# Mutating a minibinder against a Moritella HPt domain-containing protein

The binder covers a mostly helical surface of an HPt domain-containing protein from Moritella. Leucines, an isoleucine and tyrosines share this face with acidic, basic and other polar side chains.

Target sequence: MNIDISDSLRHFFGRYSEERRLPLYRALVEELVNIHQQTALVDNDEKLNALKHQLKGICRYLSLALDEQINMMATLGQLHCLTDNIYGQVAAIEDEL

The binder has 63 residues, arranged as two helices joined by a loop.

Starting sequence: SKKEYIDALRKILERKYRAMEAEIAERAASGDADDDEDDDEYVKAFRFYLDNTFLLEDLEKQQ

Computed backbone of the complex, before any changes:
Amino acid sequence: MNIDISDSLRHFFGRYSEERRLPLYRALVEELVNIHQQTALVDNDEKLNALKHQLKGICRYLSLALDEQINMMATLGQLHCLTDNIYGQVAAIEDEL
Amino acid sequence: SKKEYIDALRKILERKYRAMEAEIAERAASGDADDDEDDDEYVKAFRFYLDNTFLLEDLEKQQ
């Protein structure tokens, strides 16, 4: 499932002053990297529910309507792919901050 | 210095946030994946972290 959140991200960061965008960006990237790493770990399936809740919380903060997509994910691999896609789009916004 | 003090507070804030995150994750692991309360707790913890990060940034720039 391909998503494009670039316009939503620009709107989200646009709510903040220029001086606050980089600290916000760094905190967001740290959270996404943490989820990305944990979803890549072998024998980490018991963390699936916790990582789904964490990603849903981040998406809710960003005003991204992804609850249903995340709820349907049954494996860390699925969550890893989504997290990787979101991370890549967040990283691409850095040049605009 | 004020900068060194603020940098120390940033590290304490990050450790506190990670502890909050870990507690929420532990409760979520024992609960239903569709429980919106755990999702809301992550939002509140992340907002707490950002609000205090912004406060420390503002204090540092007053010099």
């Amino acid at each position: 499932m391909n998503i494009d959140i670039s316009d939503s991200l620009r709107h989200f960061f646009g709510r903040y002053s220029e001086e606050r965008r980089l600290p916000l960006y760094r905190a967001l990237v740290e959270e996404l990297v943490n989820i990305h790493q944990q979803t890549a770990l072998v024998d980490n399936d018991e963390k699936l529910n916790a990582l789904k809740h964490q990603l849903k919380g981040i998406c809710r903060y960003l005003s991204l309507a992804l609850d249903e997509q995340i709820n349907m994910m049954a494996t860390l691999g699925q969550l890893h792919c989504l997290t990787d896609n979101i991370y890549g789009q967040v990283a691409a916004i850095e040049d605009e901050l | 210095s004020k900068k060194e003090y603020i940098d120390a507070l940033r590290k304490i804030l990050e450790r506190k946030y990670r502890a909050m995150e870990a507690e929420i994750a532990e409760r979520a692991a024992s609960g239903d994946a569709d429980d919106d309360e755990d999702d809301d707790e992550y939002v509140k913890a992340f907002r707490f972290y950002l609000d205090n990060t912004f406060l420390l940034e503002d204090l540092e720039k007053q010099q």

All structures and binding outcomes here are computed predictions, not experimental measurements. Every mutation is in the binder, and each mutant is compared with the parent, the best design so far.

## Mutant 1

Tyrosine 42, in helix 2, changes to leucine. The model cannot place the starting design reliably on the target, so its contacts are unknown. The mutant is less likely to bind, by the model. Its position is also uncertain, leaving no contacts to explain the result.

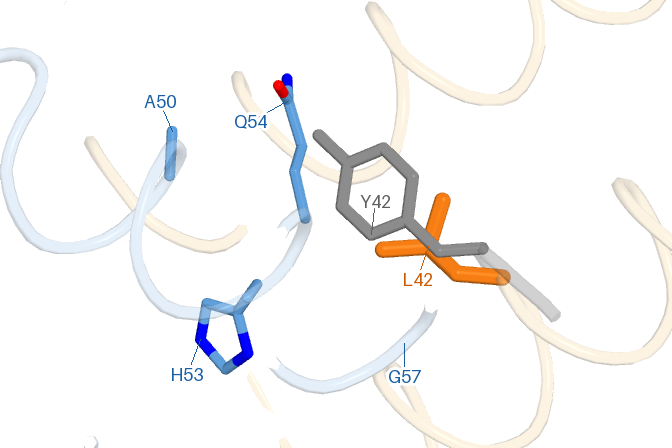
Tyrosine 42 (old side chain, gray) to leucine (new, orange), with target Ala50, His53, Gln54 and Gly57 (blue). These views use one predicted model apiece and draw its polar contacts as dashes; the text goes by what most predictions agree on, which may be fewer bonds.

## Mutant 2

Tyrosine 17 to lysine, in helix 1, accompanies aspartate 39 to glutamine, in helix 2. The model finds binding less likely and still offers no reliable placement. Both mutations make the binder more positive, but either could be responsible.

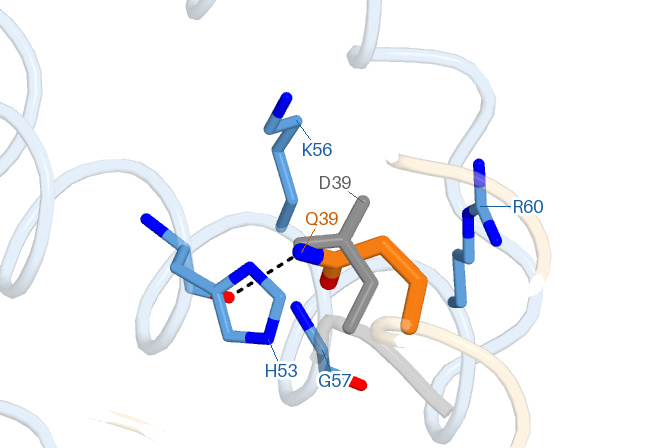
Aspartate 39 to glutamine, with target His53, Lys56, Gly57 and Arg60.

## Mutant 3

Phenylalanine 46 to asparagine trades an aromatic ring in helix 2 for a small amide. The predicted chance of binding falls. Losing hydrophobic surface may be the cause, though the complex is too uncertain to tell.

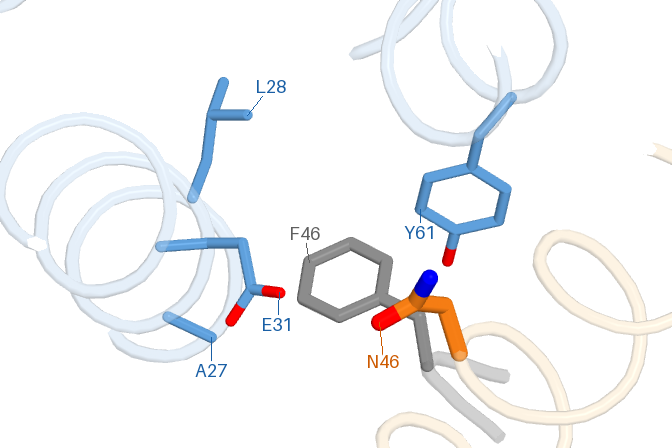
Phenylalanine 46 to asparagine, with target Ala27, Leu28, Glu31 and Tyr61.

## Mutant 4

Arginine 18 to methionine keeps a long side chain in helix 1 but removes its charge. By the model, binding becomes less likely, again without a dependable structure to show why.

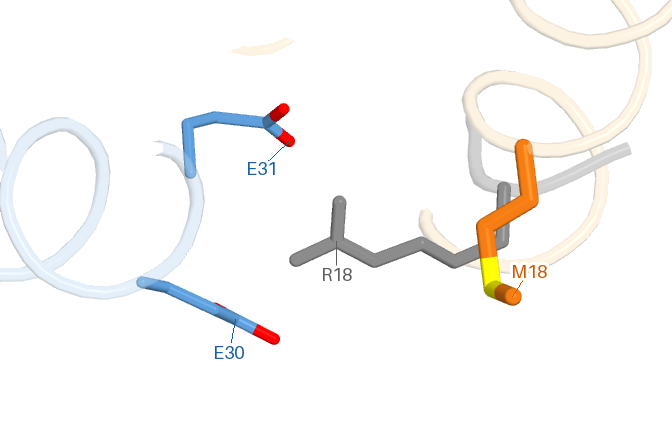
Arginine 18 to methionine, with target Glu30 and Glu31.

## Mutant 5

Leucine 50 to methionine and phenylalanine 54 to tyrosine add flexibility and a hydroxyl to helix 2. The pair lowers the modelled likelihood of binding. The interface remains unresolved, and the two effects cannot be separated.

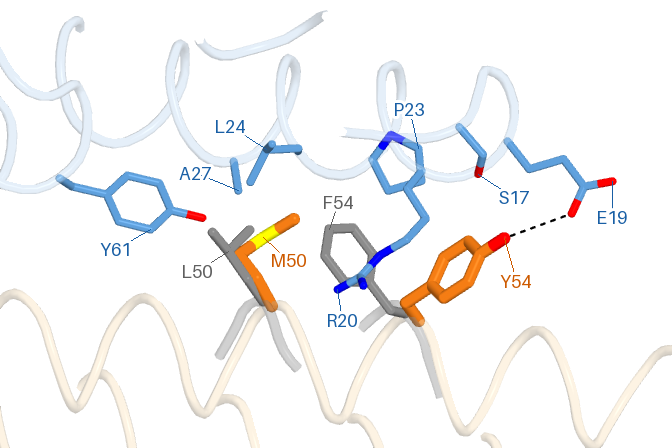
Leucine 50 to methionine and phenylalanine 54 to tyrosine, with target residues including Arg20, Pro23, Leu24 and Tyr61.

## Mutant 6

Alanine 33 to isoleucine enlarges a loop residue, while aspartate 39 to glutamate lengthens an acid. The model rates this mutant less likely to bind and gives no trustworthy contacts. The starting design remains the parent.

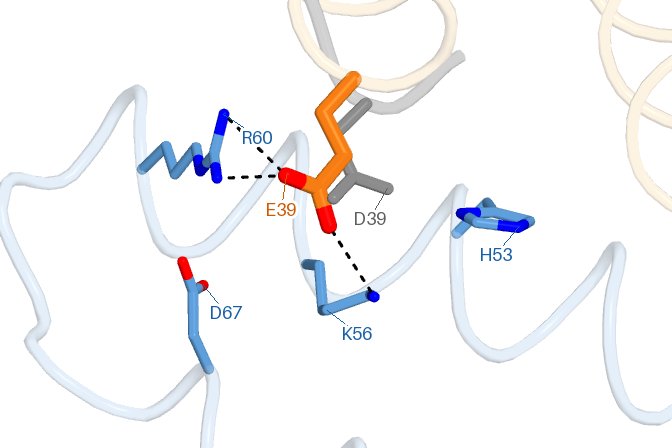
Aspartate 39 to glutamate, with target His53, Lys56, Arg60 and Asp67.

## Mutant 7

Leucine 50 to isoleucine moves a side-chain branch closer to the backbone. This mutant is far more likely to bind, by the model, and becomes the parent.

The binder now takes a definite position, with its Ile50 against target Leu24. Since leucine and isoleucine are isomers of similar hydrophobicity, shape is the likely reason.

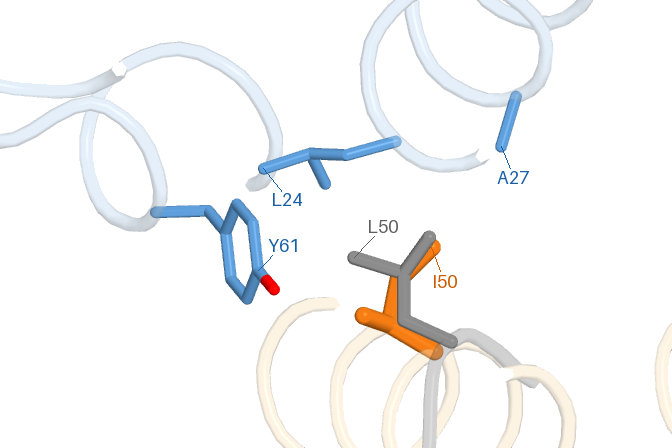
Leucine 50 to isoleucine, with target Leu24, Ala27 and Tyr61.

## Mutant 8

Helix 2 receives valine 43 to glutamate and lysine 61 to arginine. The valine rests on target Gly57 and Arg60, and the lysine grazes target Glu19. The model judges binding far more likely, so both mutations are carried forward.

Binder Glu43 keeps the valine's contacts and adds target Tyr61, while binder Arg61 settles against target Glu19. Elsewhere, binder Tyr49 gains target Ala27, and binder Phe46 loses target Leu28. Longer reach may help at either mutated position.

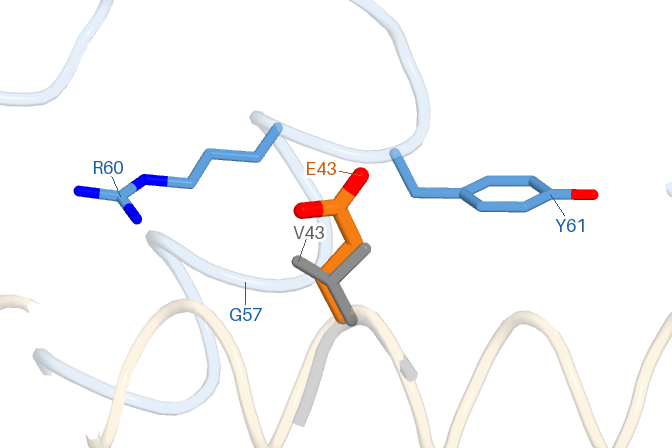
Valine 43 to glutamate, with target Gly57, Arg60 and Tyr61.

## Mutant 9

Alanine 25 to serine alters a helix 1 residue that brushes target Ala50. Glutamate 43 to aspartate shortens the side chain lying on target Gly57, Arg60 and Tyr61. Binding is less likely in the model. Both new residues keep the same partners, so the contacts do not explain the decline.

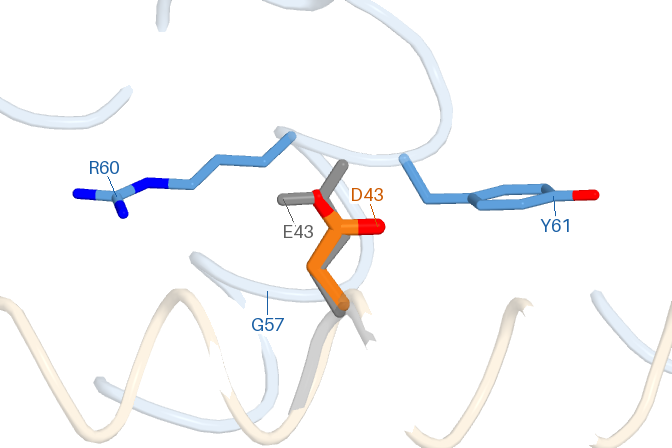
Glutamate 43 to aspartate, with target Gly57, Arg60 and Tyr61.

## Mutant 10

Aspartate 39 to glutamine is paired with phenylalanine 46 to isoleucine. The aspartate forms salt bridges with target Lys56 and Arg60 and a hydrogen bond with target His53, though it lies near the target's acidic Asp67. The phenylalanine sits against target Ala27, Glu31, Ile58 and Tyr61.

The model makes this mutant far less likely to bind and can no longer place it reliably. Disturbing a charged cluster and a largely hydrophobic contact together may remove too much support.

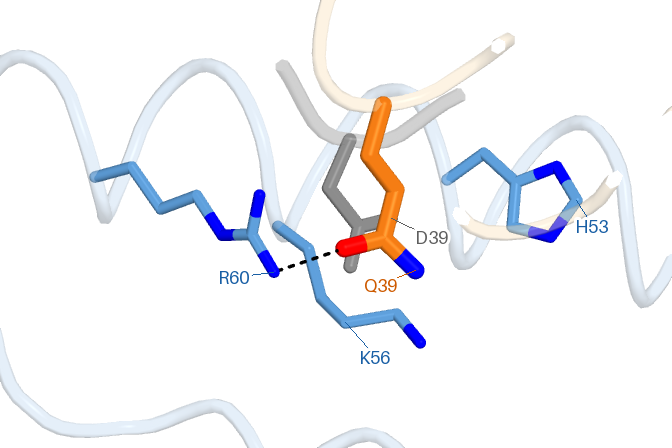
Aspartate 39 to glutamine, with target His53, Lys56 and Arg60.

## Mutant 11

Phenylalanine 46 to isoleucine now comes alone, replacing the ring that meets target Ala27, Glu31, Ile58 and Tyr61. The predicted likelihood of binding drops sharply.

Isoleucine reaches only target Ile58 and Tyr61. Binder Ile50 replaces binder Tyr49 on target Ala27, and binder Arg61 nears the like-charged target Arg20. The ring probably spans a space that isoleucine cannot fill. This mutation suffices for a large loss, so the previous outcome cannot simply be blamed on position 39.

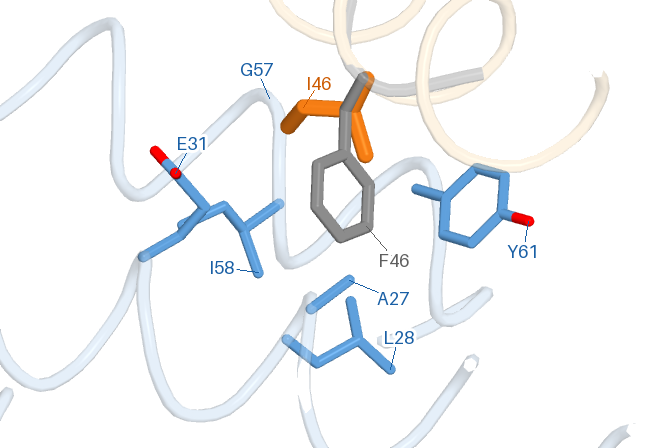
Phenylalanine 46 to isoleucine, with target residues including Ala27, Glu31, Ile58 and Tyr61.

## Mutant 12

Aspartate 35 to asparagine neutralizes a residue that lies against target His53 and shares a backbone hydrogen bond with it. Phenylalanine 46 to tyrosine adds a hydroxyl to the ring between target Ala27 and Ile58. By the model, binding is far less likely.

Binder Asn35 hardly reaches the histidine, whose hydrogen bond passes to binder Ala33. Binder Tyr46 hydrogen-bonds to the backbone of target Ala27 and Leu28 but loses target Ile58. The hydroxyl may pull the ring out of place, although either mutation could contribute.

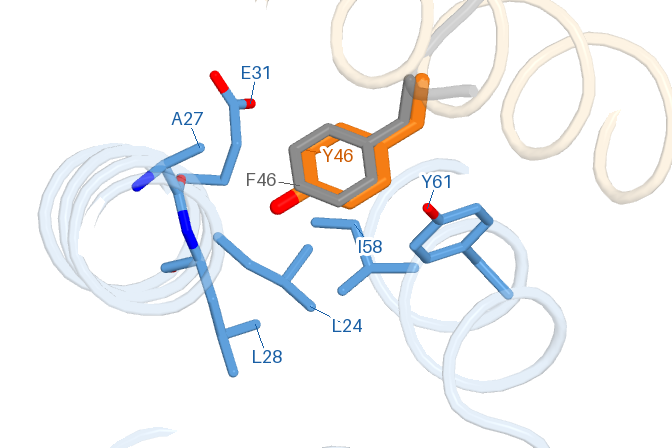
Phenylalanine 46 to tyrosine, with target residues including Ala27, Leu28, Ile58 and Tyr61.

## Mutant 13

Aspartate 38 to isoleucine comes with aspartate 58 to glutamate. The first aspartate leans on target His53, and the second forms a salt bridge with target Arg20. The model finds this mutant more likely to bind, making it the parent.

Binder Ile38 stays on the histidine, while binder Glu58 has no lasting target contact. Binder Asp36 gains a backbone hydrogen bond with target Arg60, and binder Phe46 trades target Ala27 for Leu28. Binder Arg18 and Ala28 lose target Glu30 and Ala50, respectively. A nonpolar side chain may suit the histidine ring, but neither mutation is tested alone.

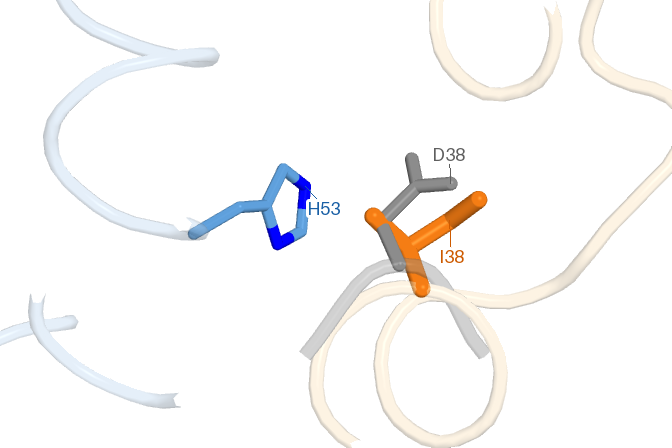
Aspartate 38 to isoleucine, with target His53.

## Mutant 14

Aspartate 39 to asparagine neutralizes the partner of target His53, Lys56 and Arg60. Glutamate 57 to leucine replaces a residue resting on target Pro23. Binding becomes far less likely, according to the model.

Binder Asn39 still touches target Lys56 and Arg60, but the salt bridges and the hydrogen bond to the histidine disappear. Binder Leu57 shifts to target Glu19 and Arg20, and binder Arg61 loses its packing on that glutamate. The missing salt bridges are a plausible cause, though the leucine may share the blame.

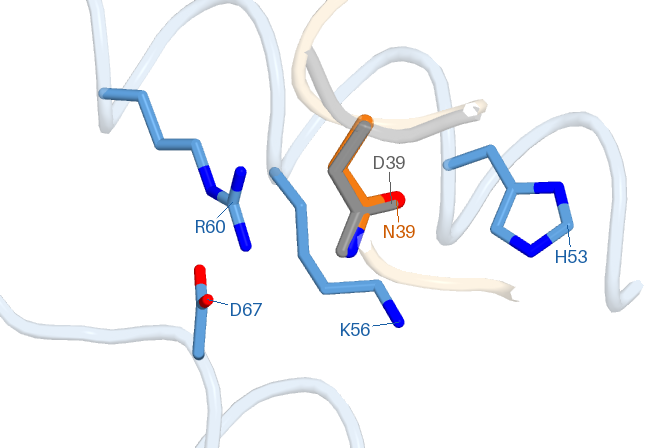
Aspartate 39 to asparagine, with target His53, Lys56, Arg60 and Asp67.

## Mutant 15

Aspartate 40 to serine changes a salt-bridge partner of target Arg60. Phenylalanine 54 to leucine replaces a ring on target Tyr16, Arg20 and Leu24. The model sees about the same chance of binding, and the parent stays.

Binder Ser40 hydrogen-bonds to the arginine, while binder Leu54 keeps the ring's partners and adds target Pro23. Each seems to preserve much of the old residue's role.

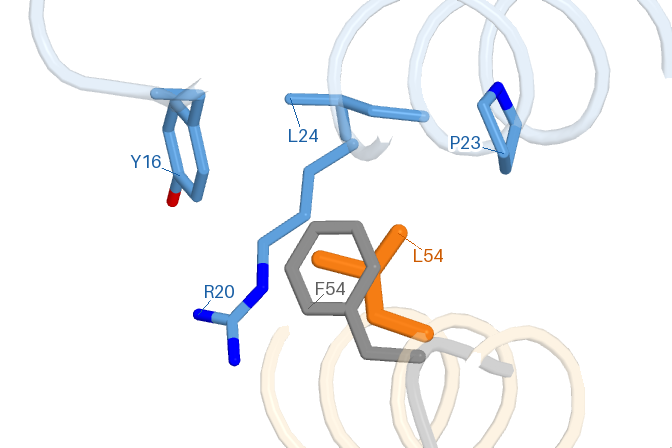
Phenylalanine 54 to leucine, with target Tyr16, Arg20, Pro23 and Leu24.

## Mutant 16

Isoleucine 38 to leucine reshapes the side chain on target His53. Binding is about as likely as before, by the model, so isoleucine is kept.

Leucine also lies on the histidine. Binder Phe46 and Tyr49 gain target Ala27, while binder Asp36 loses its backbone hydrogen bond with target Arg60. Branching appears to matter less here than at binder position 50.

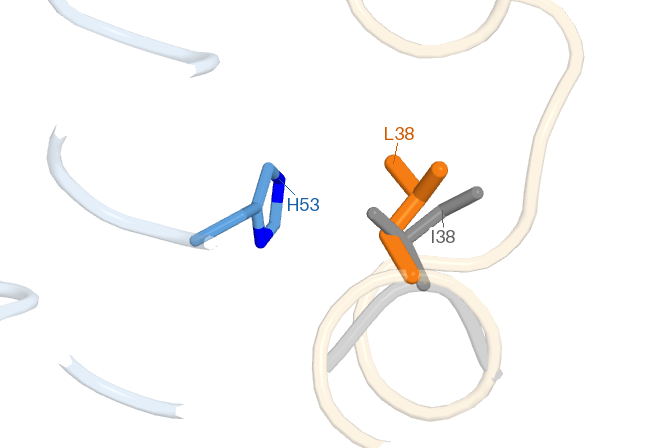
Isoleucine 38 to leucine, with target His53.

## Mutant 17

Glutamate 14 to glutamine removes a negative charge near target Glu30. Phenylalanine 54 to aspartate puts an acid where the ring meets target Tyr16, Arg20 and Leu24. The model considers this mutant less likely to bind.

Binder Gln14 hydrogen-bonds to target Glu30, but binder Tyr17 loses its hydrogen bond to target Glu31. Binder Asp54 forms a salt bridge with target Arg20 and keeps target Leu24, but leaves target Tyr16. The new polar bonds may not repay the lost hydrophobic cover.

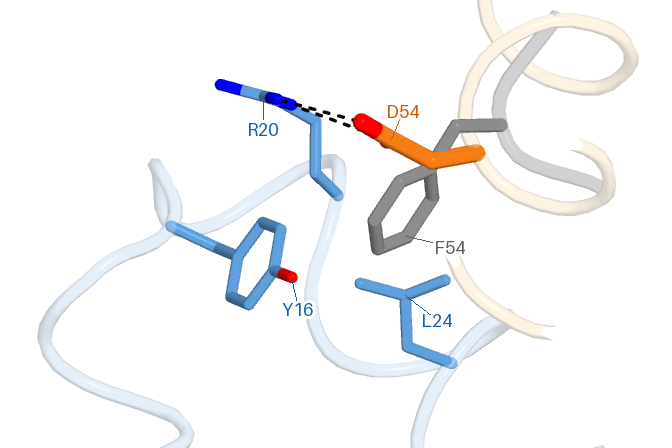
Phenylalanine 54 to aspartate, with target Tyr16, Arg20 and Leu24.

## Mutant 18

Glutamate 21 to leucine removes a helix 1 acid close to target Glu31. The predicted chance of binding hardly moves, and the parent is retained. Leucine only skims target Glu31 and Gln54, suggesting that neither the old repulsion nor the new contact counts for much.

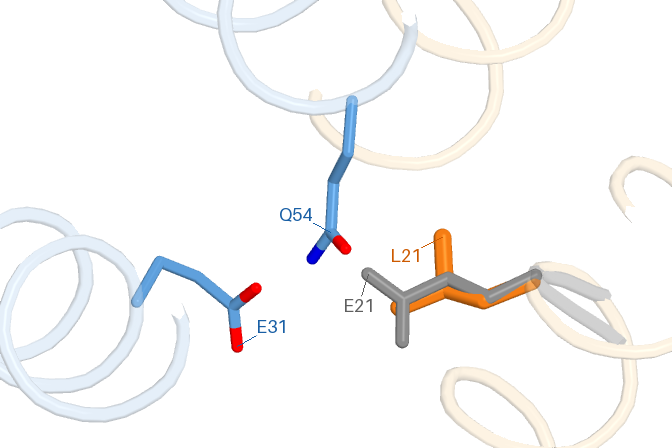
Glutamate 21 to leucine, with target Glu31 and Gln54.

## Mutant 19

Glutamate 43 to lysine reverses the charge lying on target Gly57, Arg60 and Tyr61. By the model, this mutant is about as likely to bind as the parent, which stays. Lysine keeps the same contacts. Both long side chains serve, whereas valine and aspartate appear in poorer designs, so length may matter more than charge.

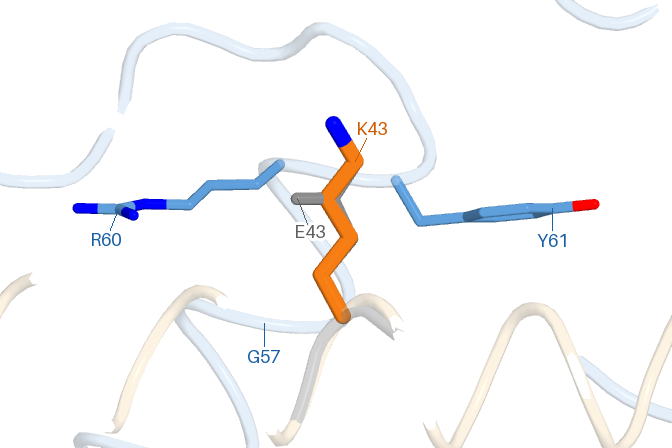
Glutamate 43 to lysine, with target Gly57, Arg60 and Tyr61.

## The resulting design

Mutant 13 is the best overall, with a confidently modelled interface and a far higher predicted likelihood of binding than the start. It carries aspartate 38 to isoleucine, valine 43 to glutamate, leucine 50 to isoleucine, aspartate 58 to glutamate and lysine 61 to arginine.

Final sequence: SKKEYIDALRKILERKYRAMEAEIAERAASGDADDDEIDDEYEKAFRFYIDNTFLLEELERQQ

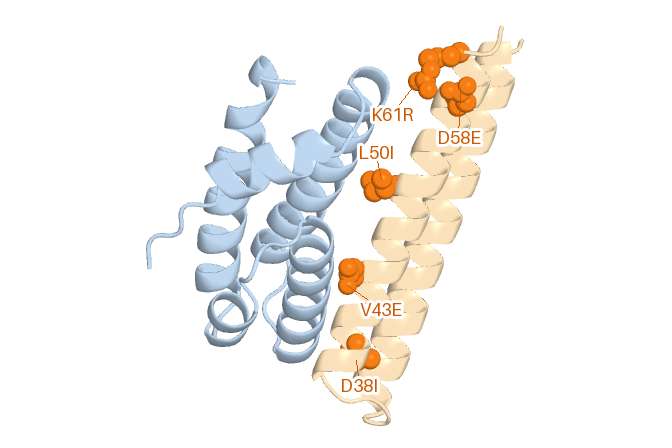
The final complex, with the target pale blue, the binder pale orange and side chains that differ from the start as orange spheres.

## What this target wants from a binder

The predictions favor an interface carried mainly by helix 2. The clearest preferences are isoleucine at binder position 50, against target Leu24 and Tyr61, and phenylalanine at 46, against target Leu28, Glu31, Ile58 and Tyr61. Single mutations in the starting design also support keeping binder Tyr42 and Arg18. In the final model, the former lies on target His53 and Gln54, and the latter forms a salt bridge with target Glu31.

Other preferences rest partly or wholly on paired mutations and are less certain. The model favors aspartate at binder position 39, facing target Lys56 and Arg60, along with a long side chain at 43, isoleucine or leucine at 38, and phenylalanine or leucine at 54.

The predictions argue against shrinking or hydroxylating binder Phe46, replacing binder Asp39, or giving up hydrophobic packing to gain a hydrogen bond or salt bridge.